A tryptophan on a β-strand, with leucines, an isoleucine and other aromatic residues nearby, marked the site considered here on a DUF7483 domain-containing protein from a Gracilibacteria bacterium. The binder was a 114-residue nanobody, numbered sequentially rather than by an antibody scheme. Nothing was made or tested: structures and binding effects alike were computed.

Target sequence: MVAYTATANPNRRISHGMGVVPELIINKQRSVGSGWQTYSASLGRSAFLSLNSTVAVNTSFTNIWGISDPTTMDFGVDETNLLTNGATQISYLFATKANISKVGSYTGNG

Starting nanobody: QVQLQESGGGLVQAGGSLRLSCAASGSTIHDLLVGWYRQAPGKQREFVAISFYIILFYAGSVKGRFTISRDNAKNTVYLQMNSLEPEDTAVYYCNVDDDDEEYWGQGTQVTVSA

Predicted complex (target, then binder):
């Protein structure tokens, strides 16, 4: 789990402690009433899922998850198009090769 | 508050099957991120599977052998484990996330003999 505050940066990189490339990122905005925005490696950086009572795939924004793929150390977010400026974000990260339970909760930084 | 109780662990020979159950009480869990994790002695706890809305995601080491599922009427999460290997030996934990709150079960031991 990784925590950060959105800063209206269209190409933001968020650090994570997984040590492997995340393949699924489930992101929740806390201070706003939005659904969960989800990255999937199978759908790519220009698609997101909105997870709520009605699940929808959105492909309207190129590079919604950054101009570069997630790495072993970080992942990208277009905060301008995906997030509300100033809102706190919680991201849950998963990978098929991970030997870790959840990222962020144990590092104190998210 | 959510309380979680795992069951279904035990001793099984390699190639066998087990079905783990995680019964939740205190709140419904069907809108929550639920998962299974495991920890072998001397190792870090590792991700096994998660279920969240239509999303199912598995660790590569268990994909194709393990299936996470839910029964919302029973407020219960399952892990069907097939083709078990000695490397699957661990304590298996159920987990539920509700906003900032993490809930864990007590764990159930699975032991796979060669």
């Amino acid at each position: 789990m990784v925590a950060y505050t959105a800063t209206a940066n269209p190409n933001r990189r968020i650090s994570h402690g997984m040590g492997v490339v995340p393949e699924l990122i489930i992101n929740k905005q806390r201070s706003v009433g939005s659904g969960w925005q989800t990255y999937s490696a199978s759908l790519g950086r220009s698609a997101f899922l909105s997870l709520n009572s009605t699940v929808a795939v959105n492909t309207s924004f190129t590079n919604i998850w950054g101009i570069s793929d997630p790495t072993t150390m970080d992942f990208g977010v277009d905060e301008t198009n995906l997030l509300t400026n100033g809102a706190t974000q919680i991201s849950y990260l998963f990978a098929t090769k991970a030997n870790i339970s959840k990222v962020g909760s144990y590092t104190g930084n998210g | 508050q959510v309380q979680l109780q795992e069951s279904g662990g035990g001793l099984v020979q390699a190639g066998g099957s087990l079905r783990l159950s995680c019964a939740a009480s205190g709140s419904t869990i069907h809108d929550l991120l639920v998962g299974w994790y495991r920890q072998a002695p001397g190792k870090q706890r590792e991700f096994v599977a998660i279920s969240f809305y239509i999303i199912l995601f598995y660790a590569g080491s268990v994909k194709g052998r393990f299936t996470i599922s839910r029964d919302n009427a029973k407020n219960t999460v399952y892990l069907q484990m097939n083709s078990l290997e000695p490397e699957d030996t661990a304590v298996y934990y159920c987990n539920v996330d509700d906003d900032d709150e993490e809930y864990w079960g007590q764990g159930t031991q699975v032991t796979v003999s060669a």

Initially, the binder's CDR2 lay across the target's Leu24, Ile26, Trp36, Leu51 and Phe94, while CDR3 aspartates paired with the target's Lys28, Arg30 and Lys102. Each round altered the best design so far, called the reference, and was compared with it.

Phe57→Arg, applied to the starting binder, yielded a far looser predicted binder. The CDR2 ring had rested against the target's Glu23, Leu24, Phe94, Ala95 and Thr96; with arginine, no reliable complex emerged. A flexible, charged chain was probably a poor substitute on this largely nonpolar surface.

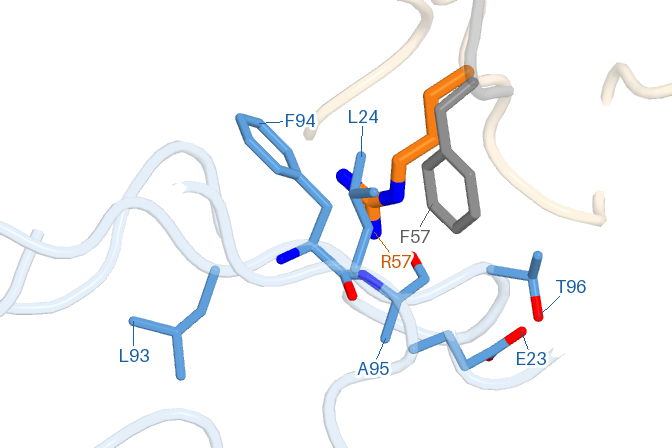
Phe57→Arg laid onto the earlier pose near target Glu23, Leu24 and Phe94, with the old side chain gray, the new orange and target residues blue. Each close-up shows one of several predicted models, with close polar atoms joined by dashes; the text goes by what most predictions agree on, which may be fewer bonds.

What Ile54→Glu did to predicted binding was essentially nothing. Both side chains touched the target's Val55, though the binder's Asn95 lost its hydrogen bond to target Lys102. Tolerance of a charge suggested that this CDR2 position was partly exposed. The reference stayed.

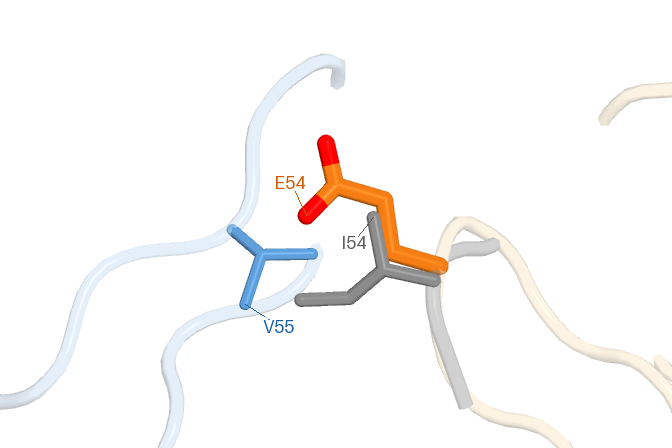
Ile54→Glu beside target Val55.

For Asp97→Arg, the computed verdict was favorable, and it became the reference. This CDR3 residue still lay against target Tyr92 but gave up its salt bridge to target Lys102, which also lost the binder's Tyr37 and Asn95. Binder Asp100 newly reached target Met1. These contacts did not readily explain the gain.

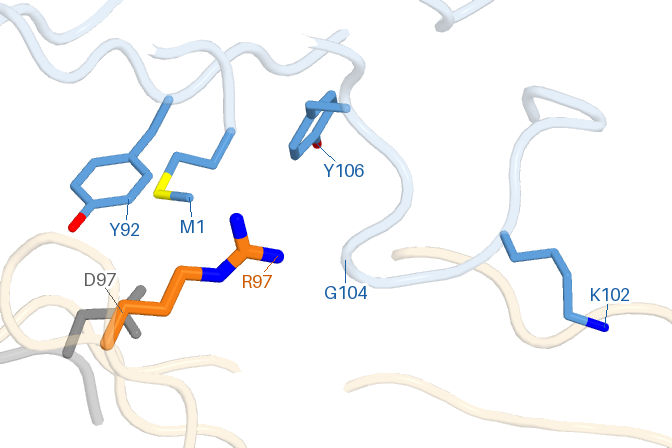
Asp97→Arg with target Met1, Tyr92 and Lys102.

Phe52→Leu/Ala59→Leu/Arg97→Asp/Glu102→Leu made the binder superior to the reference in the prediction, and was carried forward. The pose shifted. In CDR2, Leu52 kept the target's Ile26, Trp36 and Leu51, and Leu59 reached target Ala98, where alanine had only grazed Thr96. In CDR3, the restored Asp97 met target Trp36 and hydrogen-bonded to Tyr92, while Leu102 covered target Met1 and Tyr92, replacing a glutamate with no steady partner. Binder Leu33 exchanged target Phe94 for Trp36. Added nonpolar contact plausibly helped, but no single change could be credited.

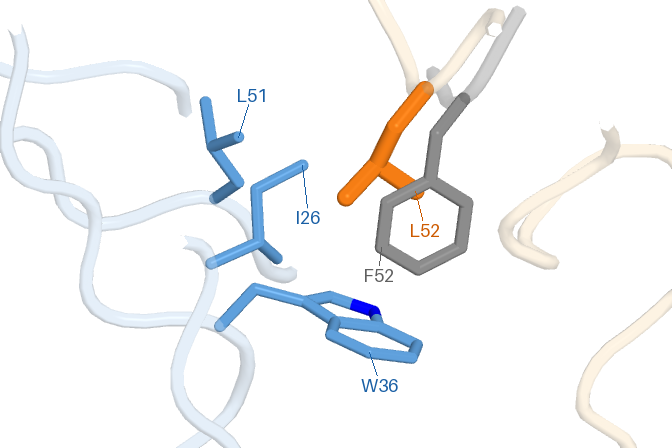
Phe52→Leu among target Ile26, Trp36 and Leu51.

Leu59→Tyr was evaluated, and the predicted effect was unfavorable. The ring touched the target's Thr96 and Lys97 as well as Ala98, but binder Asp97 lost target Trp36. Extra bulk against this loop may have disturbed the fit elsewhere.

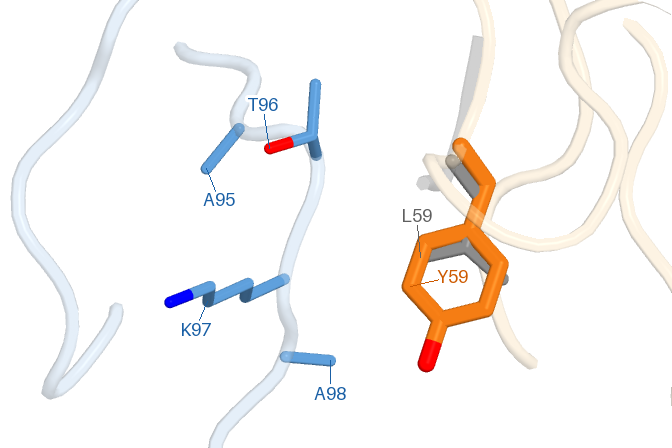
Leu59→Tyr beside target Thr96, Lys97 and Ala98.

Leu52→Asp was predicted to make the nanobody bind far worse. Leucine had sat among the target's Ile26, Trp36 and Leu51, whereas aspartate gave no dependable pose. Burying a carboxylate there would likely cost its bound water with little in return.

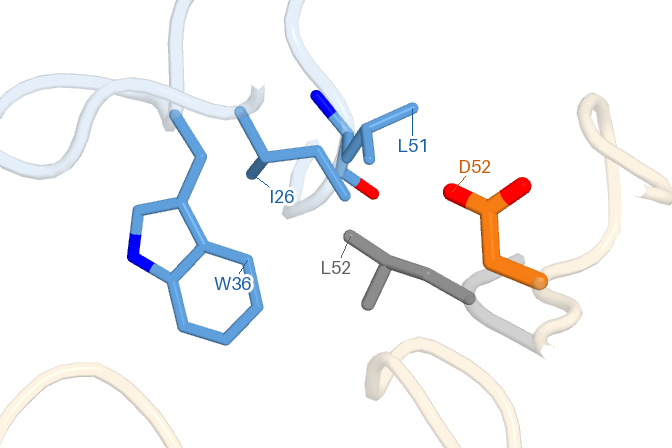
Leu52→Asp with target Ile26, Trp36 and Leu51.

Leu52→Arg yielded a much looser binder in the model. Arginine still lay along target Trp36 and Leu51, and hydrogen-bonded to the latter's backbone, but lost Ile26. The new bond apparently could not repay placing a charge on this hydrophobic patch.

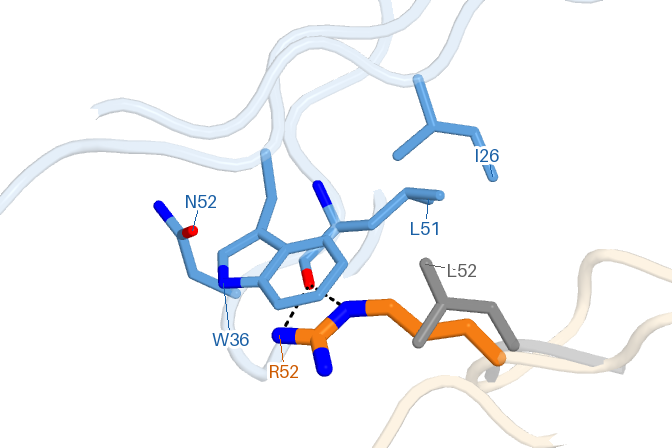
Leu52→Arg with target Ile26, Trp36, Leu51 and Asn52.

What Tyr53→Phe/Phe57→Val/Leu59→Asp/Asp97→Gly did to predicted binding was reduce it sharply. Binder Phe53 kept the target's Leu51 and Asn52, but Val57 retained only Phe94, Asp59 left Ala98, and Gly97 gave up Tyr92 and scarcely reached Trp36. The pose moved, breaking the backbone hydrogen bond between binder Gly60 and target Thr96. Any of several losses could have been responsible.

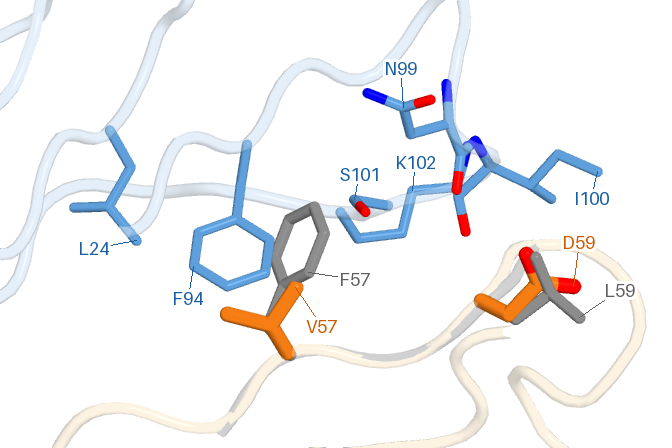
Phe57→Val and Leu59→Asp near target Leu24, Phe94 and Asn99, with the old binder laid onto the new pose.

Looking at Leu33→Glu, the computed verdict was strongly unfavorable. This CDR1 leucine had lain against the target's Trp36 and Tyr92, and with glutamate the model found no trustworthy pose. Those aromatic rings presumably needed a nonpolar partner.

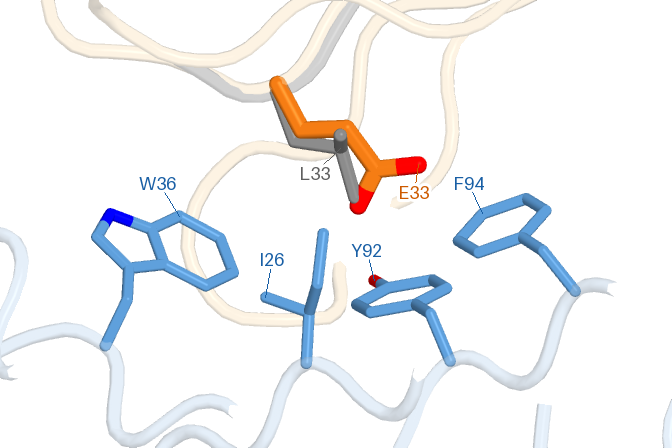
Leu33→Glu laid onto the earlier pose near target Trp36 and Tyr92.

Leu52→Tyr was expected to leave the binder far inferior to the reference. Tyrosine kept target Trp36 and Leu51 but lost Ile26. Since phenylalanine had reached Ile26 in earlier designs, the hydroxyl may have been the difficulty, rather than the ring alone.

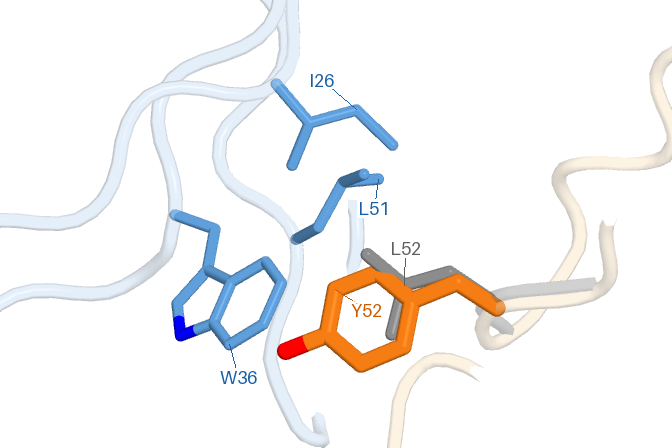
Leu52→Tyr with target Ile26, Trp36 and Leu51.

Ile50→Leu/Ile55→Leu/Leu59→Val/Asp100→Glu was assessed next, and the prediction was markedly unfavorable. The new CDR2 leucines both gained target Ile26, and Leu55 also reached target Leu51. However, Val59 only brushed target Ala98, and Glu100 lost the aspartate's salt bridges to target Lys28 and Arg30, although binder Asp99 picked up Arg30. Binder Leu102 also left target Tyr92. Chemically conservative changes had together rearranged much of the interface.

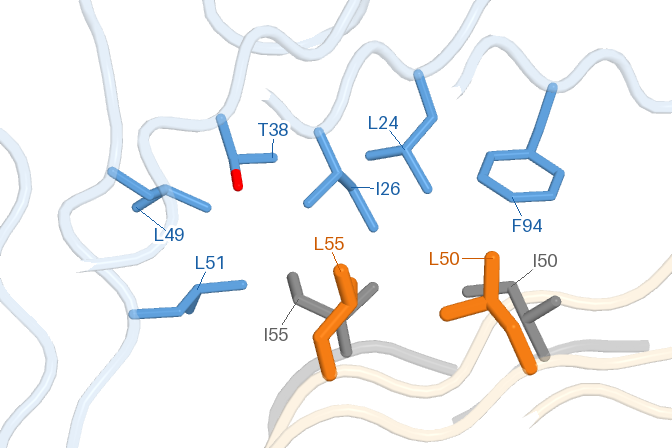
Ile55→Leu and Ile50→Leu near target Leu24, Ile26, Leu51 and Phe94.

Asp99→Gly was predicted to make the nanobody bind better, and it became the reference. The aspartate had by then been only skimming target Lys28, whereas glycine made a backbone hydrogen bond to target Arg30. Glycine's conformational freedom may have let CDR3 settle closer, at the price of a side chain that was doing little.

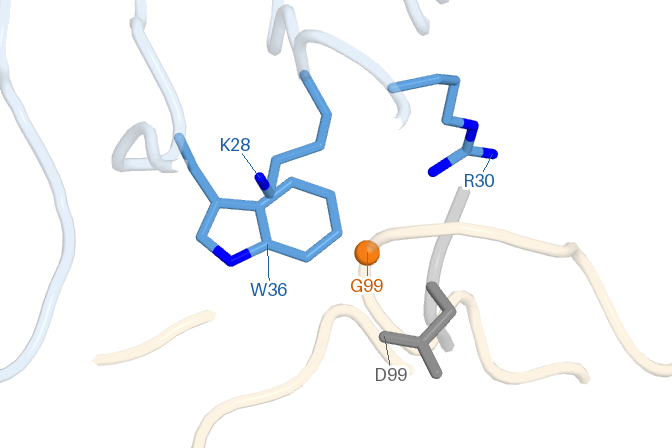
Asp99→Gly near target Lys28, Arg30 and Trp36, with the old binder laid onto the new pose.

Ile50→Arg, applied to this new reference, gave a far looser predicted binder. Isoleucine had pressed on target Phe94, and arginine left no credible pose. A long, charged side chain probably could not be accommodated there.

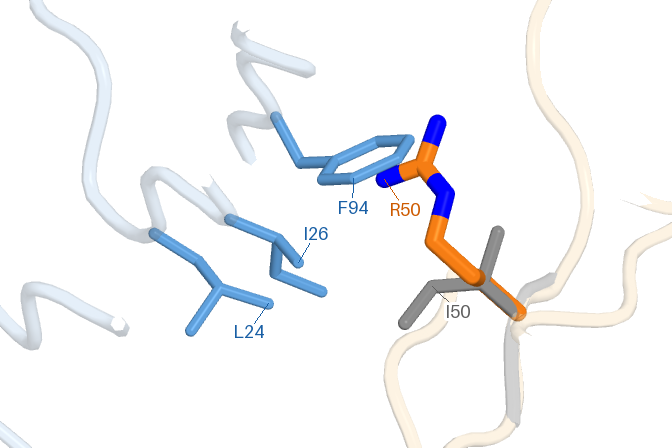
Ile50→Arg laid onto the earlier pose near target Leu24, Ile26 and Phe94.

Phe57→Trp greatly reduced computed binding. Tryptophan kept the target's Glu23, Leu24, Phe94 and Ala95, losing only Thr96. That modest difference hardly accounted for so large a drop, though the bigger ring may have fitted poorly.

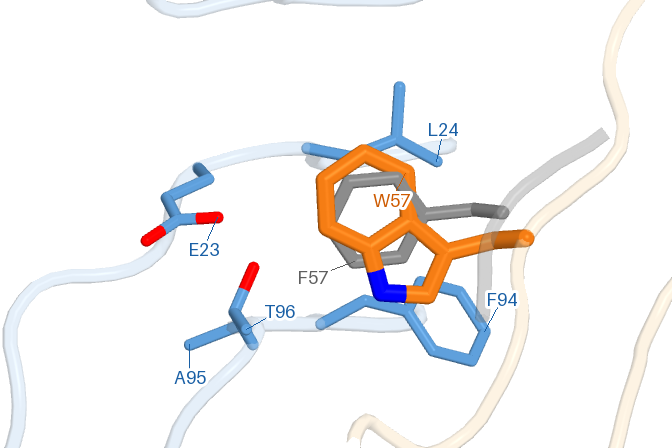
Phe57→Trp with target Glu23, Leu24, Phe94, Ala95 and Thr96.

For Leu59→Glu, the modelled verdict was heavily unfavorable. Glutamate made only glancing contact with target Ala98, on which leucine had rested. Despite new contacts elsewhere, binder Asp97 lost target Trp36 and a salt bridge the reference made to Arg30, and binder Leu102 lost target Met1. As with tyrosine, the disturbance seemed to spread to CDR3.

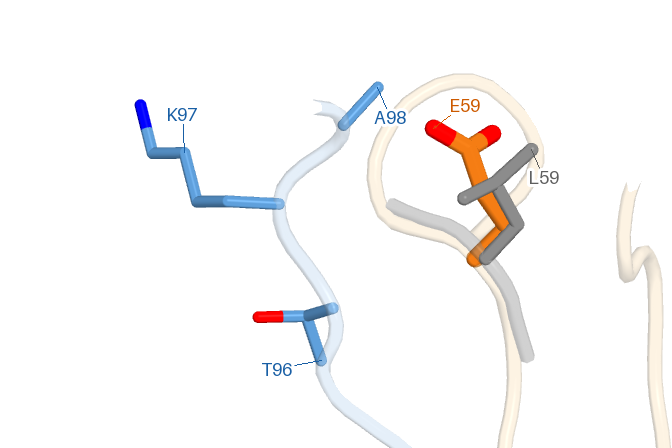
Leu59→Glu beside target Thr96, Lys97 and Ala98.

In predicted binding, Leu52→Phe/Asp98→His/Gly99→Asp/Leu102→Glu was far inferior to the reference. Binder Phe52 kept leucine's partners, and position 98 remained without a steady one. Asp99 lost the backbone bond to target Arg30, and Glu102 abandoned target Met1 and Tyr92. Salt bridges from binder Asp100 to target Lys28 and Arg30 did not compensate. The drop agreed with the earlier rounds these changes partly undid, but isolated none of them.

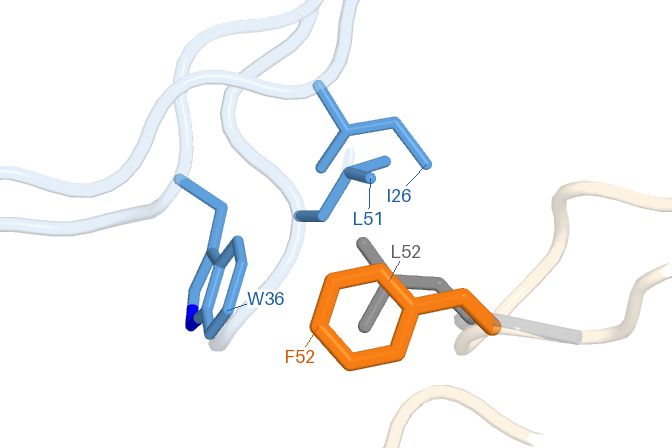
Leu52→Phe with target Ile26, Trp36 and Leu51.

Phe57→Leu was evaluated, and the computed call was strongly unfavorable. Leucine kept target Leu24 and Phe94 but traded Glu23, Ala95 and Thr96 for Lys102. The pose slid: binder Gly60 bonded to the backbone of target Asn99 instead of Thr96, and binder Leu59 left target Ala98. Hydrophobicity alone seemed insufficient; phenylalanine's shape probably held the binder in register.

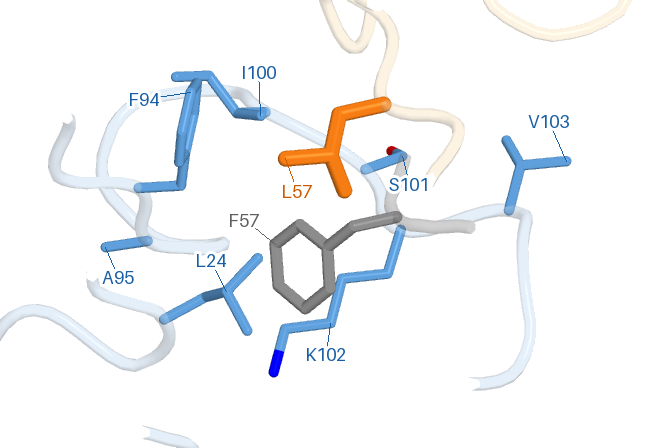
Phe57→Leu near target Leu24, Phe94 and Lys102.

Leu32→Ile/Leu59→Pro/Gly99→Gln/Asp100→Gly was expected to make the nanobody bind much worse. In CDR1, Ile32 merely grazed target Trp36, where leucine had no steady contact, and Pro59 lost target Ala98. Binder positions 99 and 100 both lost their backbone bonds to target Arg30, and binder Asp97 its salt bridge. Releasing that arginine was a plausible cause, though inseparable from the proline's effect.

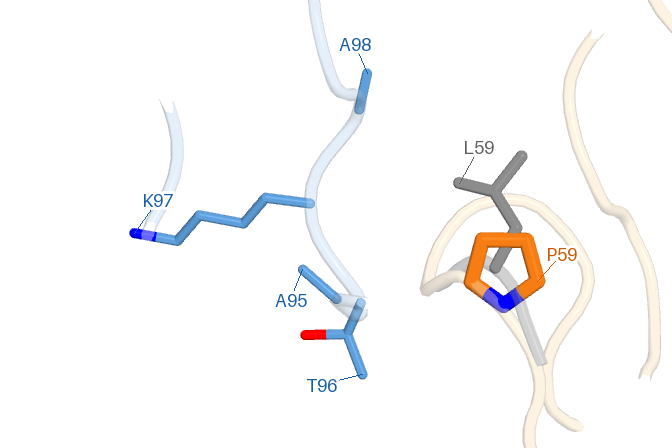
Leu59→Pro beside target Ala95, Thr96, Lys97 and Ala98.

Leu52→Val yielded a looser predicted binder. Valine kept target Trp36, which binder Tyr53 now also touched, but lost Ile26 and Leu51. It was probably too short to span the patch, though being nonpolar may explain why it cost less than aspartate, arginine or tyrosine.

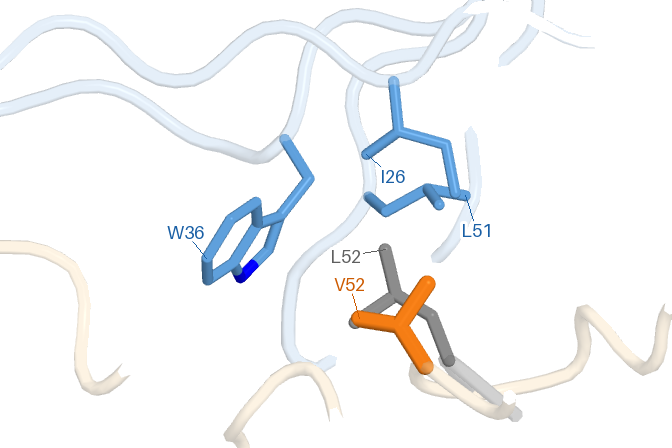
Leu52→Val with target Ile26, Trp36 and Leu51.

The best design was therefore the reference established by Asp99→Gly, carrying Phe52→Leu/Ala59→Leu/Asp99→Gly/Glu102→Leu relative to the start. It was predicted to bind far better than the starting nanobody, with moderate confidence in the modelled interface.

Its sequence: QVQLQESGGGLVQAGGSLRLSCAASGSTIHDLLVGWYRQAPGKQREFVAISLYIILFYLGSVKGRFTISRDNAKNTVYLQMNSLEPEDTAVYYCNVDDGDELYWGQGTQVTVSA

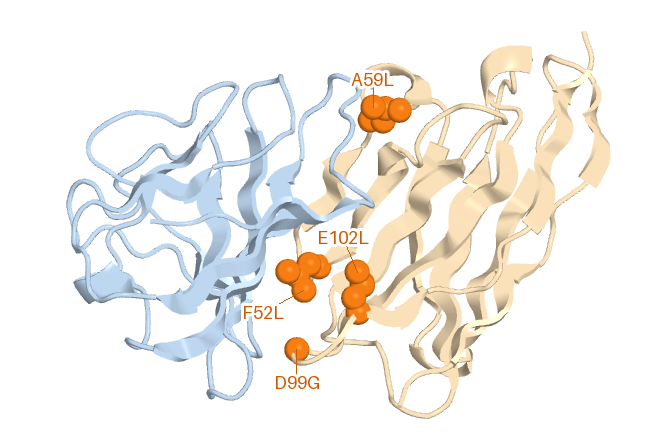
The whole final complex, target pale blue and binder pale orange, with side chains that differ from the start as orange spheres.

The predictions favored a closely fitted, nonpolar core. At binder position 57, against target Leu24 and Phe94, only phenylalanine served among the residues tried. Position 52 favored leucine spanning target Ile26, Trp36 and Leu51, with phenylalanine workable in earlier designs. Binder Leu33, on target Trp36 and Tyr92, and Ile50, on Phe94, appeared to need nonpolar side chains. Position 59 favored leucine against target Ala98, beside the backbone bond from binder Gly60 to target Thr96, whereas position 54 tolerated a charge.

In CDR3, the predictions favored glycine at 99, its backbone bonded to target Arg30. Binder Asp97, Asp100 and Leu102 completed the contacts with target Arg30, Tyr92 and Met1, though their separate worth in this pose was untested. The changes to avoid were charges at binder positions 33, 50, 52, 57 and 59, and larger or smaller substitutes for Phe57, along with tyrosine at 52 or 59 and valine at 52.